# Designing an antibody Fv against FliW

The target is flagellar assembly factor FliW from Carboxydothermus hydrogenoformans.

Target sequence: MFILRLFSPAFGEIEADESQIFSFPEGLPGFSHLKKFLLIRHRDNSPFFFLIAIDEPEIYFILIEPSRLLADYHVELSCEQQGLLHLSEETPVLSLNIVRIPPEAKEMIINLKAPVVFNLQEKIARQIILDADYPVRYPIPLSKVKEKADAGTK

Starting Fv, numbered sequentially along each chain: VH: QVQLQQSGPGLVKPSQTLSLTCAISGDSVSSYSAAWNWIRQSPSRGLEWLGRTYYRSKWYNDYAESVKSRITINPDTSKNQFSLQLNSVTPEDTAVYYCARDIYESGDWYGAFDIWGQGTMVTVSS VL: DIQMTQSPSSLSASVGDRVTITCRTSQSISSYTHWYQQKPGKAPKLLIYAASSLQSGVPSRFSGSGSGTDFTLTISSLQPEDFATYYCQQSYTFGQGTKVEIK

A model of the two together, with the target as the first chain:
Amino acid sequence: MFILRLFSPAFGEIEADESQIFSFPEGLPGFSHLKKFLLIRHRDNSPFFFLIAIDEPEIYFILIEPSRLLADYHVELSCEQQGLLHLSEETPVLSLNIVRIPPEAKEMIINLKAPVVFNLQEKIARQIILDADYPVRYPIPLSKVKEKADAGTK
Amino acid sequence: QVQLQQSGPGLVKPSQTLSLTCAISGDSVSSYSAAWNWIRQSPSRGLEWLGRTYYRSKWYNDYAESVKSRITINPDTSKNQFSLQLNSVTPEDTAVYYCARDIYESGDWYGAFDIWGQGTMVTVSS
Amino acid sequence: DIQMTQSPSSLSASVGDRVTITCRTSQSISSYTHWYQQKPGKAPKLLIYAASSLQSGVPSRFSGSGSGTDFTLTISSLQPEDFATYYCQQSYTFGQGTKVEIK
């Protein structure tokens, strides 16, 4: 595996392999020019990930795996959306949601309407706006996250 | 409450520079959660996004392709404002100019504008 | 570049009517669709963002829906203050507007 090294003001020096790099053909809303992102899990068993722009590493997003917290949340992609991600029935997929954790807050705020969907085989990703009527602002108690994420959330 | 207050001349001669300022109260121009935009409206082109500025460890600018060669948007942290400069104006730049803030929710800018300035009518005429 | 077409360009309606305005985009992309109301001499006012999210302070008679290339704004029961021009937006591109007039 090829090792990538980059510096981020928020994360310092990062070493990652090529398997953690994803191409975003359309970027993200508001950042359409940023086409490559590094995906890093916060730590083992953490539901949190960081998505870091490779060309501008001061730009990053916090992502959460909602399946660990929300049993009834389902990411269902249309045929067209599946085509844009080059998905077939056997394609390994990861779906994560952008989250904000306000300072001193007891809640985090999840965008359930528009998950970031990763094709783990071809290393492409897109933020997909779901047809289902999920909220773009879904607050959830941090105590629920800390309970599932174990001691690493300190 | 966040409020945007615009200022600048309403009449500009062709070939000169249009200059407008948007003063921010209730928020900081350098806020992590904020992006500051200029949008104009004319009968012939309707609503047209011109560009934005925002701060993420450094200042960034994004400009619409239609005006990219003529536009500059500058923040001013000491006055808590941001400006628009549009060079080499023609009568086709006649419009109402608005400053606006992107709505920010869940760690994302949605590209919608939830706070607007009052608008400045700018006429480009001899 | 995204092109956006609103339908109709204008309509006449009475207080109490259900009004539907559509916005069609030139391509189906993963971009949020937003809706604005504008009255003469005023800045646009955000009603709906991200296709269906109601902006704070906007009455619940306004709703948004749609996916792919087709999006709608619905006013379930038109009120006197709802006579205005409505705009859709996607990726910093605005529709041409739909004027809602009193019948």
């Amino acid at each position: 595996m090829f090792i990538l090294r980059l510096f981020s003001p928020a994360f310092g020096e990062i070493e990652a392999d090529e398997s953690q790099i994803f191409s975003f053909p359309e970027g993200l809303p508001g950042f359409s020019h940023l086409k490559k992102f590094l995906l890093i899990r916060h730590r083992d068993n953490s539901p949190f990930f960081f998505l870091i722009a490779i060309d501008e590493p001061e730009i990053y997003f916090i992502l959460i795996e909602p399946s660990r917290l929300l049993a009834d949340y389902h990411v269902e992609l249309s045929c067209e959306q599946q085509g844009l991600l080059h998905l077939s029935e056997e394609t390994p997929v990861l779906s994560l949601n952008i989250v904000r954790i306000p300072p001193e807050a007891k809640e985090m705020i999840i965008n359930l309407k528009a998950p970031v969907v990763f094709n783990l085989q071809e290393k492409i990703a897109r933020q997909i706006i779901l047809d289902a009527d999920y909220p773009v602002r879904y607050p959830i108690p941090l105590s629920k996250v800390k309970e599932k994420a174990d001691a690493g959330t300190k | 409450q966040v409020q945007l207050q615009q200022s600048g001349p309403g009449l500009v001669k062709p070939s000169q520079t249009l200059s407008l300022t948007c003063a921010i109260s209730g928020d900081s121009v350098s806020s992590y959660s904020a992006a500051w935009n200029w949008i104009r409206q004319s009968p012939s082109r309707g609503l047209e996004w011109l560009g934005r500025t925002y701060y993420r460890s450094k200042w960034y600018n994004d400009y619409a392709e239609s005006v990219k060669s003529r536009i500059t948007i500058n923040p001013d942290t000491s006055k808590n404002q941001f400006s628009l400069q549009l060079n080499s104006v023609t009568p086709e730049d006649t419009a109402v100019y608005y400053c606006a803030r992107d709505i920010y929710e869940s760690g994302d800018w949605y590209g919608a504008f939830d706070i607007w300035g009052q608008g400045t009518m700018v006429t480009v005429s001899s | 570049d995204i092109q956006m077409t609103q339908s109709p360009s204008s309509l006449s309606a009475s207080v109490g009517d259900r009004v539907t305005i559509t916005c069609r985009t030139s391509q189906s992309i993963s971009s949020y669709t937003h809706w604005y109301q504008q009255k003469p001499g005023k800045a646009p006012k955000l009603l709906i963002y991200a296709a269906s999210s109601l902006q704070s302070g906007v009455p619940s008679r306004f709703s948004g829906s749609g996916s792919g290339t087709d999006f709608t704004l619905t006013i379930s029961s038109l009120q006197p203050e709802d006579f205005a021009t409505y705009y859709c937006q996607q990726s910093y591109t605005f529709g041409q507007g739909t004027k809602v007039e009193i019948k």

Every structure and outcome here is a computed prediction, with nothing measured in a laboratory.

## The light-chain framework and CDR-H3

Q: What happens when light-chain Tyr49, in the framework, is changed to Trp?

A: The design ranks about level with its parent, the starting Fv, which is kept. Tyr rests against target Val136, and the larger Trp ring also reaches target Arg137. Several heavy-chain contacts rearrange, with no net benefit.

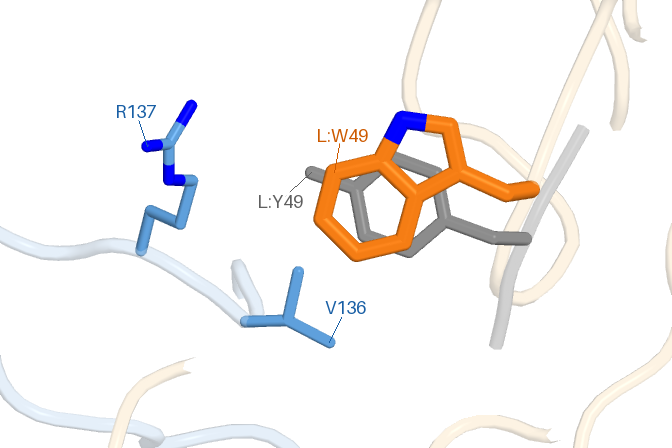
Light-chain Tyr49 to Trp beside target Val136 and Arg137, with the old side chain gray, the new one orange and target residues blue. Only one of the repeated predictions is pictured each time, with dashes for its possible hydrogen bonds; the text goes by what most predictions agree on, which may be fewer bonds.

Q: How do heavy-chain Ser106 to Leu and Asp108 to Asn in CDR-H3 fare alongside light-chain His34 to Asn in CDR-L1?

A: They are predicted to impair binding greatly and are dropped. Ser106 lies against target Ile109 and Asn111 and hydrogen-bonds to the backbone of target Val136. Leu trades all this for contact with target Arg100. Asn108 gains a hydrogen bond to target Asn111, while light-chain position 34 has no steady contact either way. Leucine may be too bulky here, though this design does not isolate it.

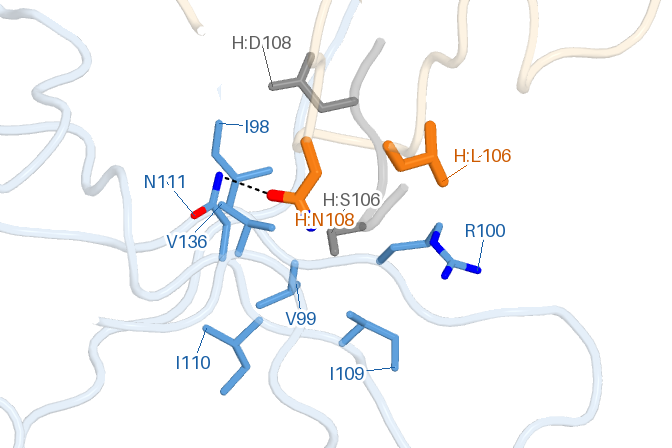
Heavy-chain Ser106 to Leu and Asp108 to Asn near target Arg100, Ile109, Asn111 and Val136, with the old binder laid onto the new pose.

## The light-chain loops and heavy-chain partners

Q: What follows from heavy-chain Trp109 to Tyr in CDR-H3 with light-chain Ser30 to Asn in CDR-L1?

A: This design ranks higher and becomes the parent. The pose shifts, and Tyr109 lies against target Pro29 and Gly30, whereas Trp met target Phe31. Ser30 only grazed the target, but Asn30 hydrogen-bonds to the backbone of target Gln127 and Ile129, plausibly because its amide reaches farther. Either replacement, or both, could account for the gain.

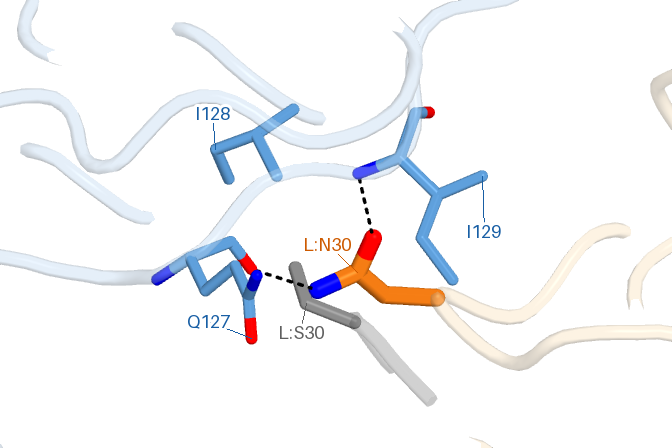
Light-chain Ser30 to Asn beside target Gln127, Ile128 and Ile129.

Q: What is the effect of heavy-chain Glu105 to Gln in CDR-H3 plus light-chain Ser53 to Tyr in CDR-L2?

A: The pair ranks lower, so the parent stays. Glu105 forms salt bridges with target Arg100 and Arg137, while neutral Gln offers only a hydrogen bond to Arg137. Unlike the marginal Ser53, Tyr53 presses against target Val136 and Arg137 and hydrogen-bonds to their backbone, but light-chain Tyr32 and Ala50 lose hold of Val136. The cost may lie in the missing charge or these lost contacts.

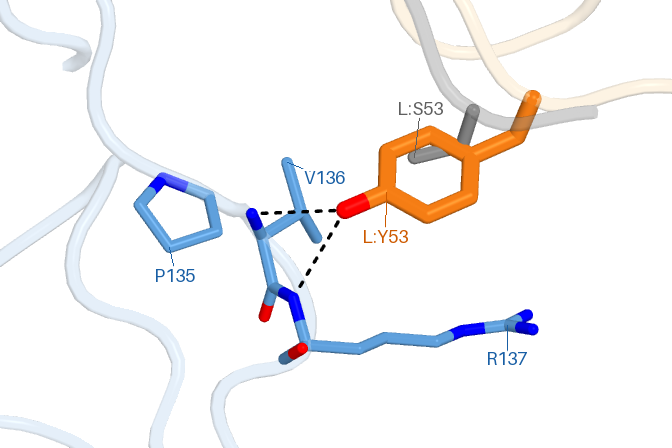
Light-chain Ser53 to Tyr beside target Pro135, Val136 and Arg137.

Q: What does light-chain Ser28 to Arg, in CDR-L1, do alone?

A: The ranking hardly moves, and the parent is retained. Ser only brushes target Glu80, whereas the long, positive Arg forms salt bridges with target Glu80 and Asp131. Losses elsewhere may offset these: heavy-chain Tyr32 leaves target Ile59, and heavy-chain Asp108 loses its salt bridge to target Arg100.

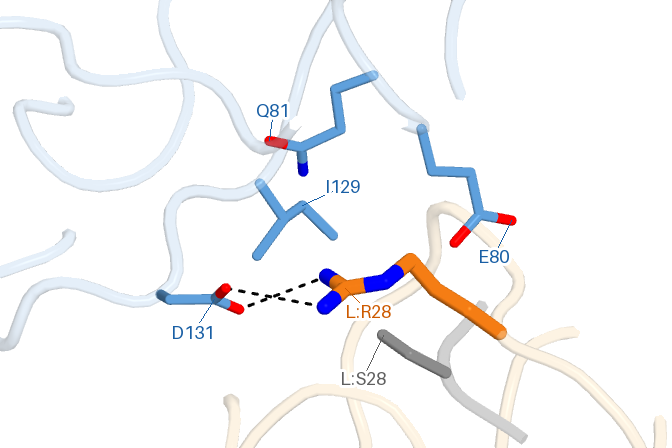
Light-chain Ser28 to Arg near target Glu80, Gln81, Ile129 and Asp131.

Q: What if light-chain Ser28 to Arg comes with heavy-chain Tyr32 to His and Ser33 to Glu in CDR-H1?

A: Predicted binding is about the same, and nothing is carried forward. Arg28 pairs with target Asp131. His32 gives up the tyrosine's contact with target Ile59 and only skims target Phe31, and neither Ser33 nor Glu33 engages the target steadily.

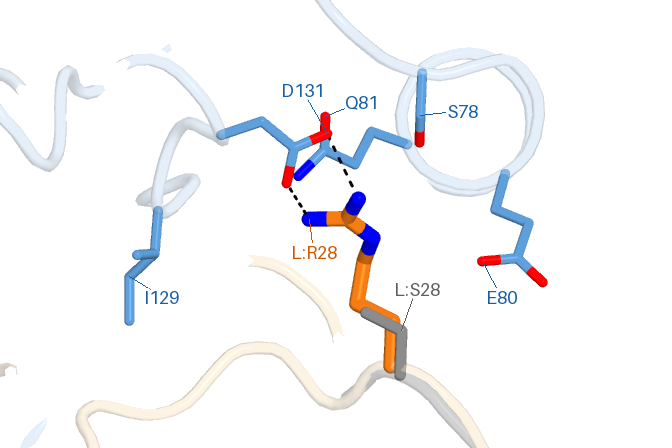
Light-chain Ser28 to Arg near target Ser78, Glu80 and Asp131.

Q: How does a design with heavy-chain Ser33 to Glu and Asp108 to Asn, plus light-chain Thr33 to Leu in CDR-L1, compare?

A: It ranks alongside the parent, which stays. Asn108 preserves the hydrogen bond to target Asn111 but, being neutral, loses the salt bridge to target Arg100. Heavy-chain Glu105 also lets go of Arg100, and Glu33 merely grazes it, suggesting that pairing with this arginine is dispensable. Light-chain position 33 remains out of steady contact.

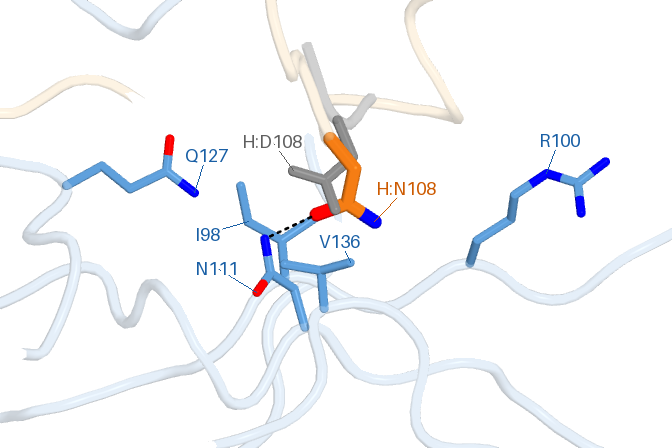
Heavy-chain Asp108 to Asn among target Ile98, Arg100 and Asn111.

Q: What comes of heavy-chain Ser33 to Glu, heavy-chain Lys58 to Asn in CDR-H2, and light-chain Ser28 to Arg?

A: There is no clear change in rank, and the parent is kept. Arg28 forms the salt bridges to target Glu80 and Asp131 that Ser cannot. Neither heavy-chain position has a steady contact before or after, and other heavy-chain contacts are both gained and lost.

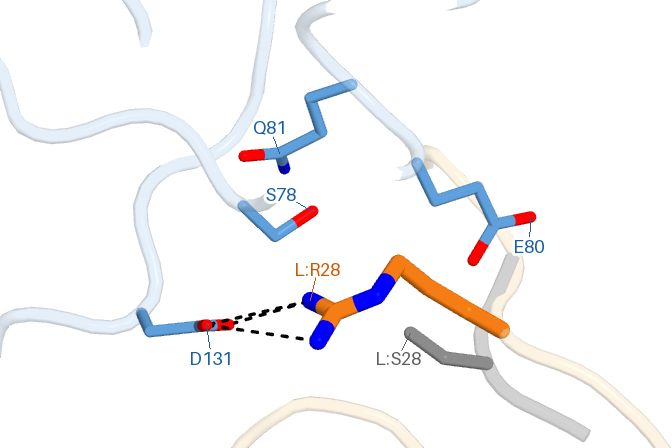
Light-chain Ser28 to Arg beside target Glu80, Gln81 and Asp131.

Q: How does heavy-chain Ile103 to Tyr in CDR-H3 fare with light-chain Ser28 to Arg?

A: The pair is predicted to improve binding and becomes the parent. Arg28 adds a salt bridge to target Asp131, while neither Ile103 nor Tyr103 touches the target steadily. Since Arg28 alone made little difference, Tyr103 appears to matter, by itself or in combination. The contacts do not explain why.

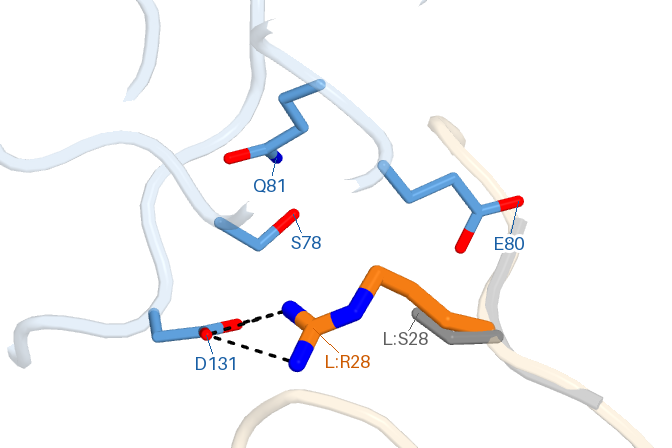
Light-chain Ser28 to Arg with target Ser78, Glu80, Gln81 and Asp131.

## The heavy-chain loops around target Asn111 and Glu56

Q: What results from heavy-chain Tyr32 to Arg, Ser33 to Glu and Asp108 to Asn?

A: The design ranks about even and is not adopted. Arg32 exchanges contact with target Ile59 for a salt bridge to target Glu58, and position 33 still has no steady partner. Asn108 holds target Asn111 but loses the aspartate's contact with target Ile98.

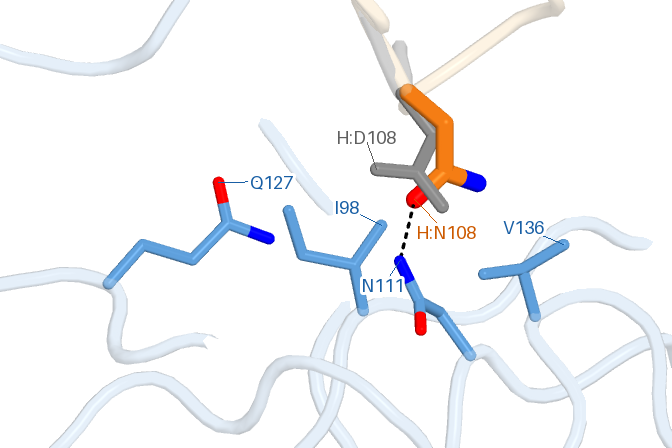
Heavy-chain Asp108 to Asn near target Ile98, Asn111, Gln127 and Val136.

Q: And heavy-chain Ser33 to Glu, Ser106 to Ala and Asp108 to Asn?

A: Predicted binding is essentially unchanged, so the parent stays. Glu33 gains a salt bridge to target Arg100 as heavy-chain Glu105 loses its own, and Asn108 keeps the bond to target Asn111. Ala106 sits against Arg100 as Ser does in this parent, which suggests that a small side chain suffices without the hydroxyl.

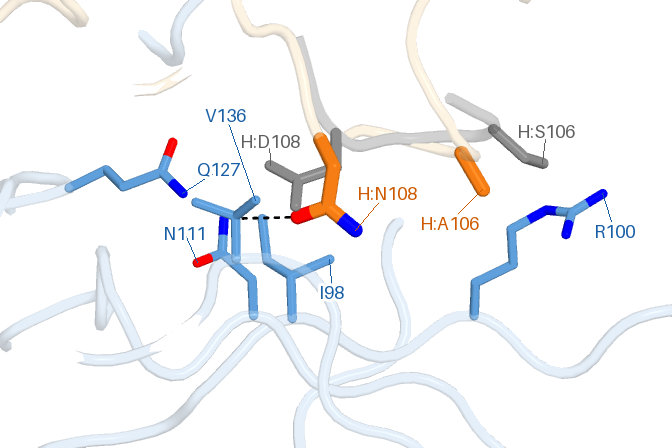
Heavy-chain Asp108 to Asn and Ser106 to Ala near target Ile98, Arg100 and Asn111.

Q: What happens with heavy-chain Tyr32 to Arg, Ser57 to Thr in CDR-H2 and Asp108 to Asn, plus light-chain Thr33 to Leu?

A: This design ranks slightly lower and is set aside. Arg32 again swaps target Ile59 for Glu58, and Thr57 engages target Glu56 more closely than Ser, while Leu33 makes no steady contact. Asn108 retains only its hydrogen bond to target Asn111. Heavy-chain Tyr60 loses its hydrogen bonds to target His33 and Glu56, but that also occurred in a design that ranked level, so the cause is unclear.

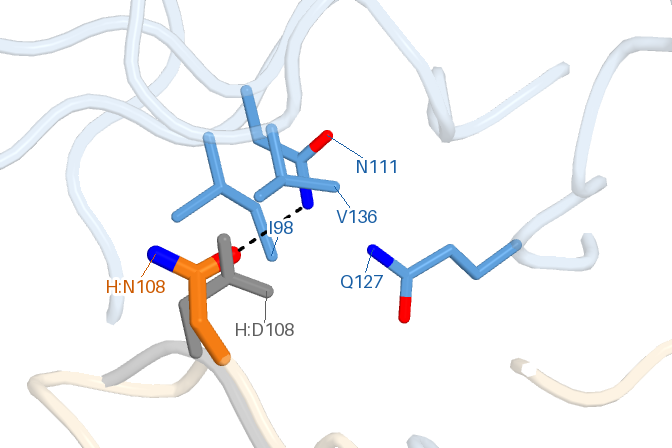
Heavy-chain Asp108 to Asn beside target Ile98, Asn111 and Gln127.

Q: What about heavy-chain Tyr32 to Arg, Lys58 to Asn and Asp108 to Asn, with light-chain His34 to Asn and, in CDR-L3, Tyr92 to Asp?

A: The combination ranks slightly higher and becomes the parent. Asn108 keeps target Asn111 and releases target Ile98. Arg32 leaves target Ile59 and only brushes target Phe31 and Glu58, while Asn58 just reaches target Glu56. Neither light-chain position has a steady contact before or after. Heavy-chain Ser57 gains a hydrogen bond from its backbone to Glu56, but no single replacement can be credited.

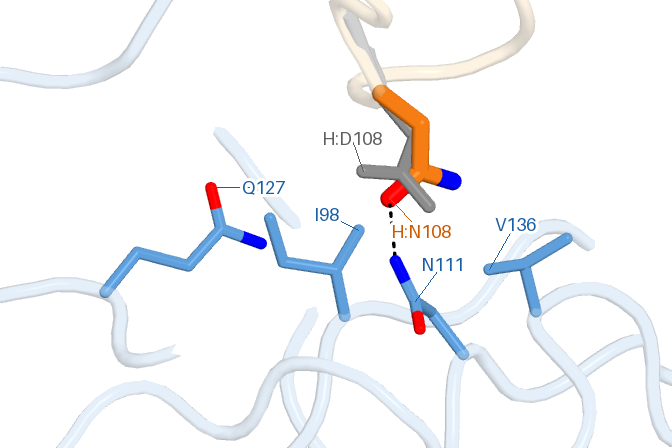
Heavy-chain Asp108 to Asn with target Ile98, Asn111 and Val136.

Q: What do heavy-chain Ser57 to Phe and Tyr60 to Gln in CDR-H2 do together with heavy-chain Asn108 to Tyr?

A: The design ranks far lower, and the parent stands. Phe57 touches target Glu56 and Glu58 but lacks the serine's backbone hydrogen bond to Glu56. Gln60 all but loses the ring's contact with target His33. Tyr108 gives up the hydrogen bond to target Asn111, instead bonding to the backbone of target Ile109 and Ile110 and reaching target Arg100 and Arg137. Large rings may suit these small polar sites poorly, though losing Tyr60 could matter as much.

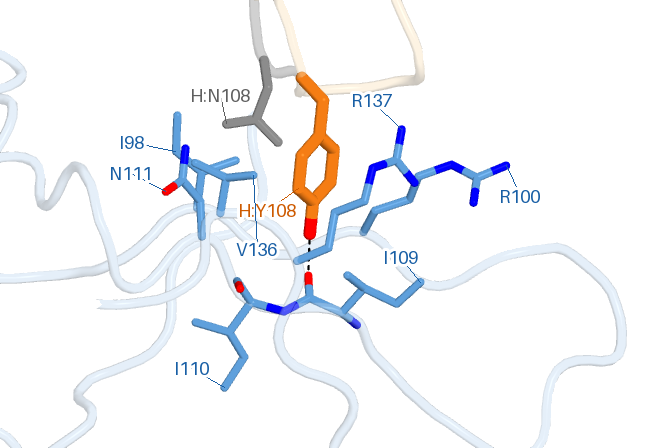
Heavy-chain Asn108 to Tyr among target Arg100, Ile109, Ile110, Asn111 and Arg137.

## The whole interface

The best design is that last parent, which ranks far higher than the start. It carries heavy-chain Tyr32 to Arg, Lys58 to Asn, Ile103 to Tyr, Asp108 to Asn and Trp109 to Tyr, with light-chain Ser28 to Arg, Ser30 to Asn, His34 to Asn and Tyr92 to Asp.

Final Fv: VH: QVQLQQSGPGLVKPSQTLSLTCAISGDSVSSRSAAWNWIRQSPSRGLEWLGRTYYRSNWYNDYAESVKSRITINPDTSKNQFSLQLNSVTPEDTAVYYCARDYYESGNYYGAFDIWGQGTMVTVSS VL: DIQMTQSPSSLSASVGDRVTITCRTSQRINSYTNWYQQKPGKAPKLLIYAASSLQSGVPSRFSGSGSGTDFTLTISSLQPEDFATYYCQQSDTFGQGTKVEIK

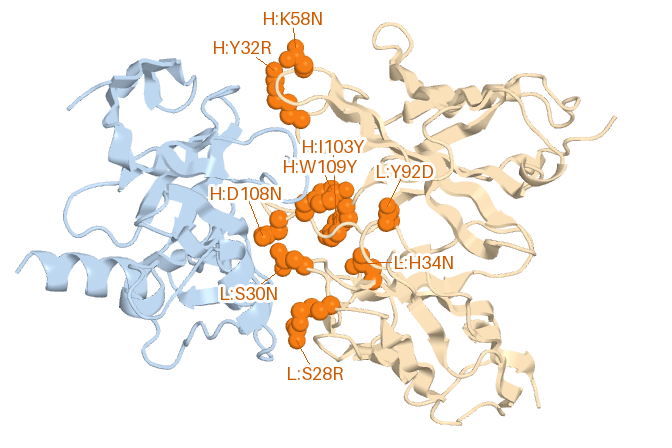
The final complex, with the target pale blue, the binder pale orange and side chains that differ from the start as orange spheres.

In this confidently modelled interface, the predictions favor aromatic rings along the target's loop from Pro29 to His33, supplied by heavy-chain Tyr109, Tyr104 and Tyr60. Heavy-chain Tyr110 and light-chain Tyr32 and Ala50 cover target Val136.

They also favor compact hydrogen-bonding residues: light-chain Asn30 at the backbone of target Gln127 and Ile129, heavy-chain Asn108 or Asp108 at target Asn111, and heavy-chain Ser57 at target Glu56. Heavy-chain position 106 suits a small Ser or Ala. Opposite charges pair heavy-chain Glu105 with target Arg137 and light-chain Arg28 with target Asp131, although Arg28 accompanies a gain only alongside heavy-chain Tyr103.

The predictions argue against bulk at heavy-chain positions 57, 106 and 108, removing heavy-chain Tyr60, and neutralizing heavy-chain Glu105 while enlarging light-chain Ser53, though each warning comes from combined replacements. They give little reason to add contacts for their own sake, since new salt bridges often leave the ranking where it was.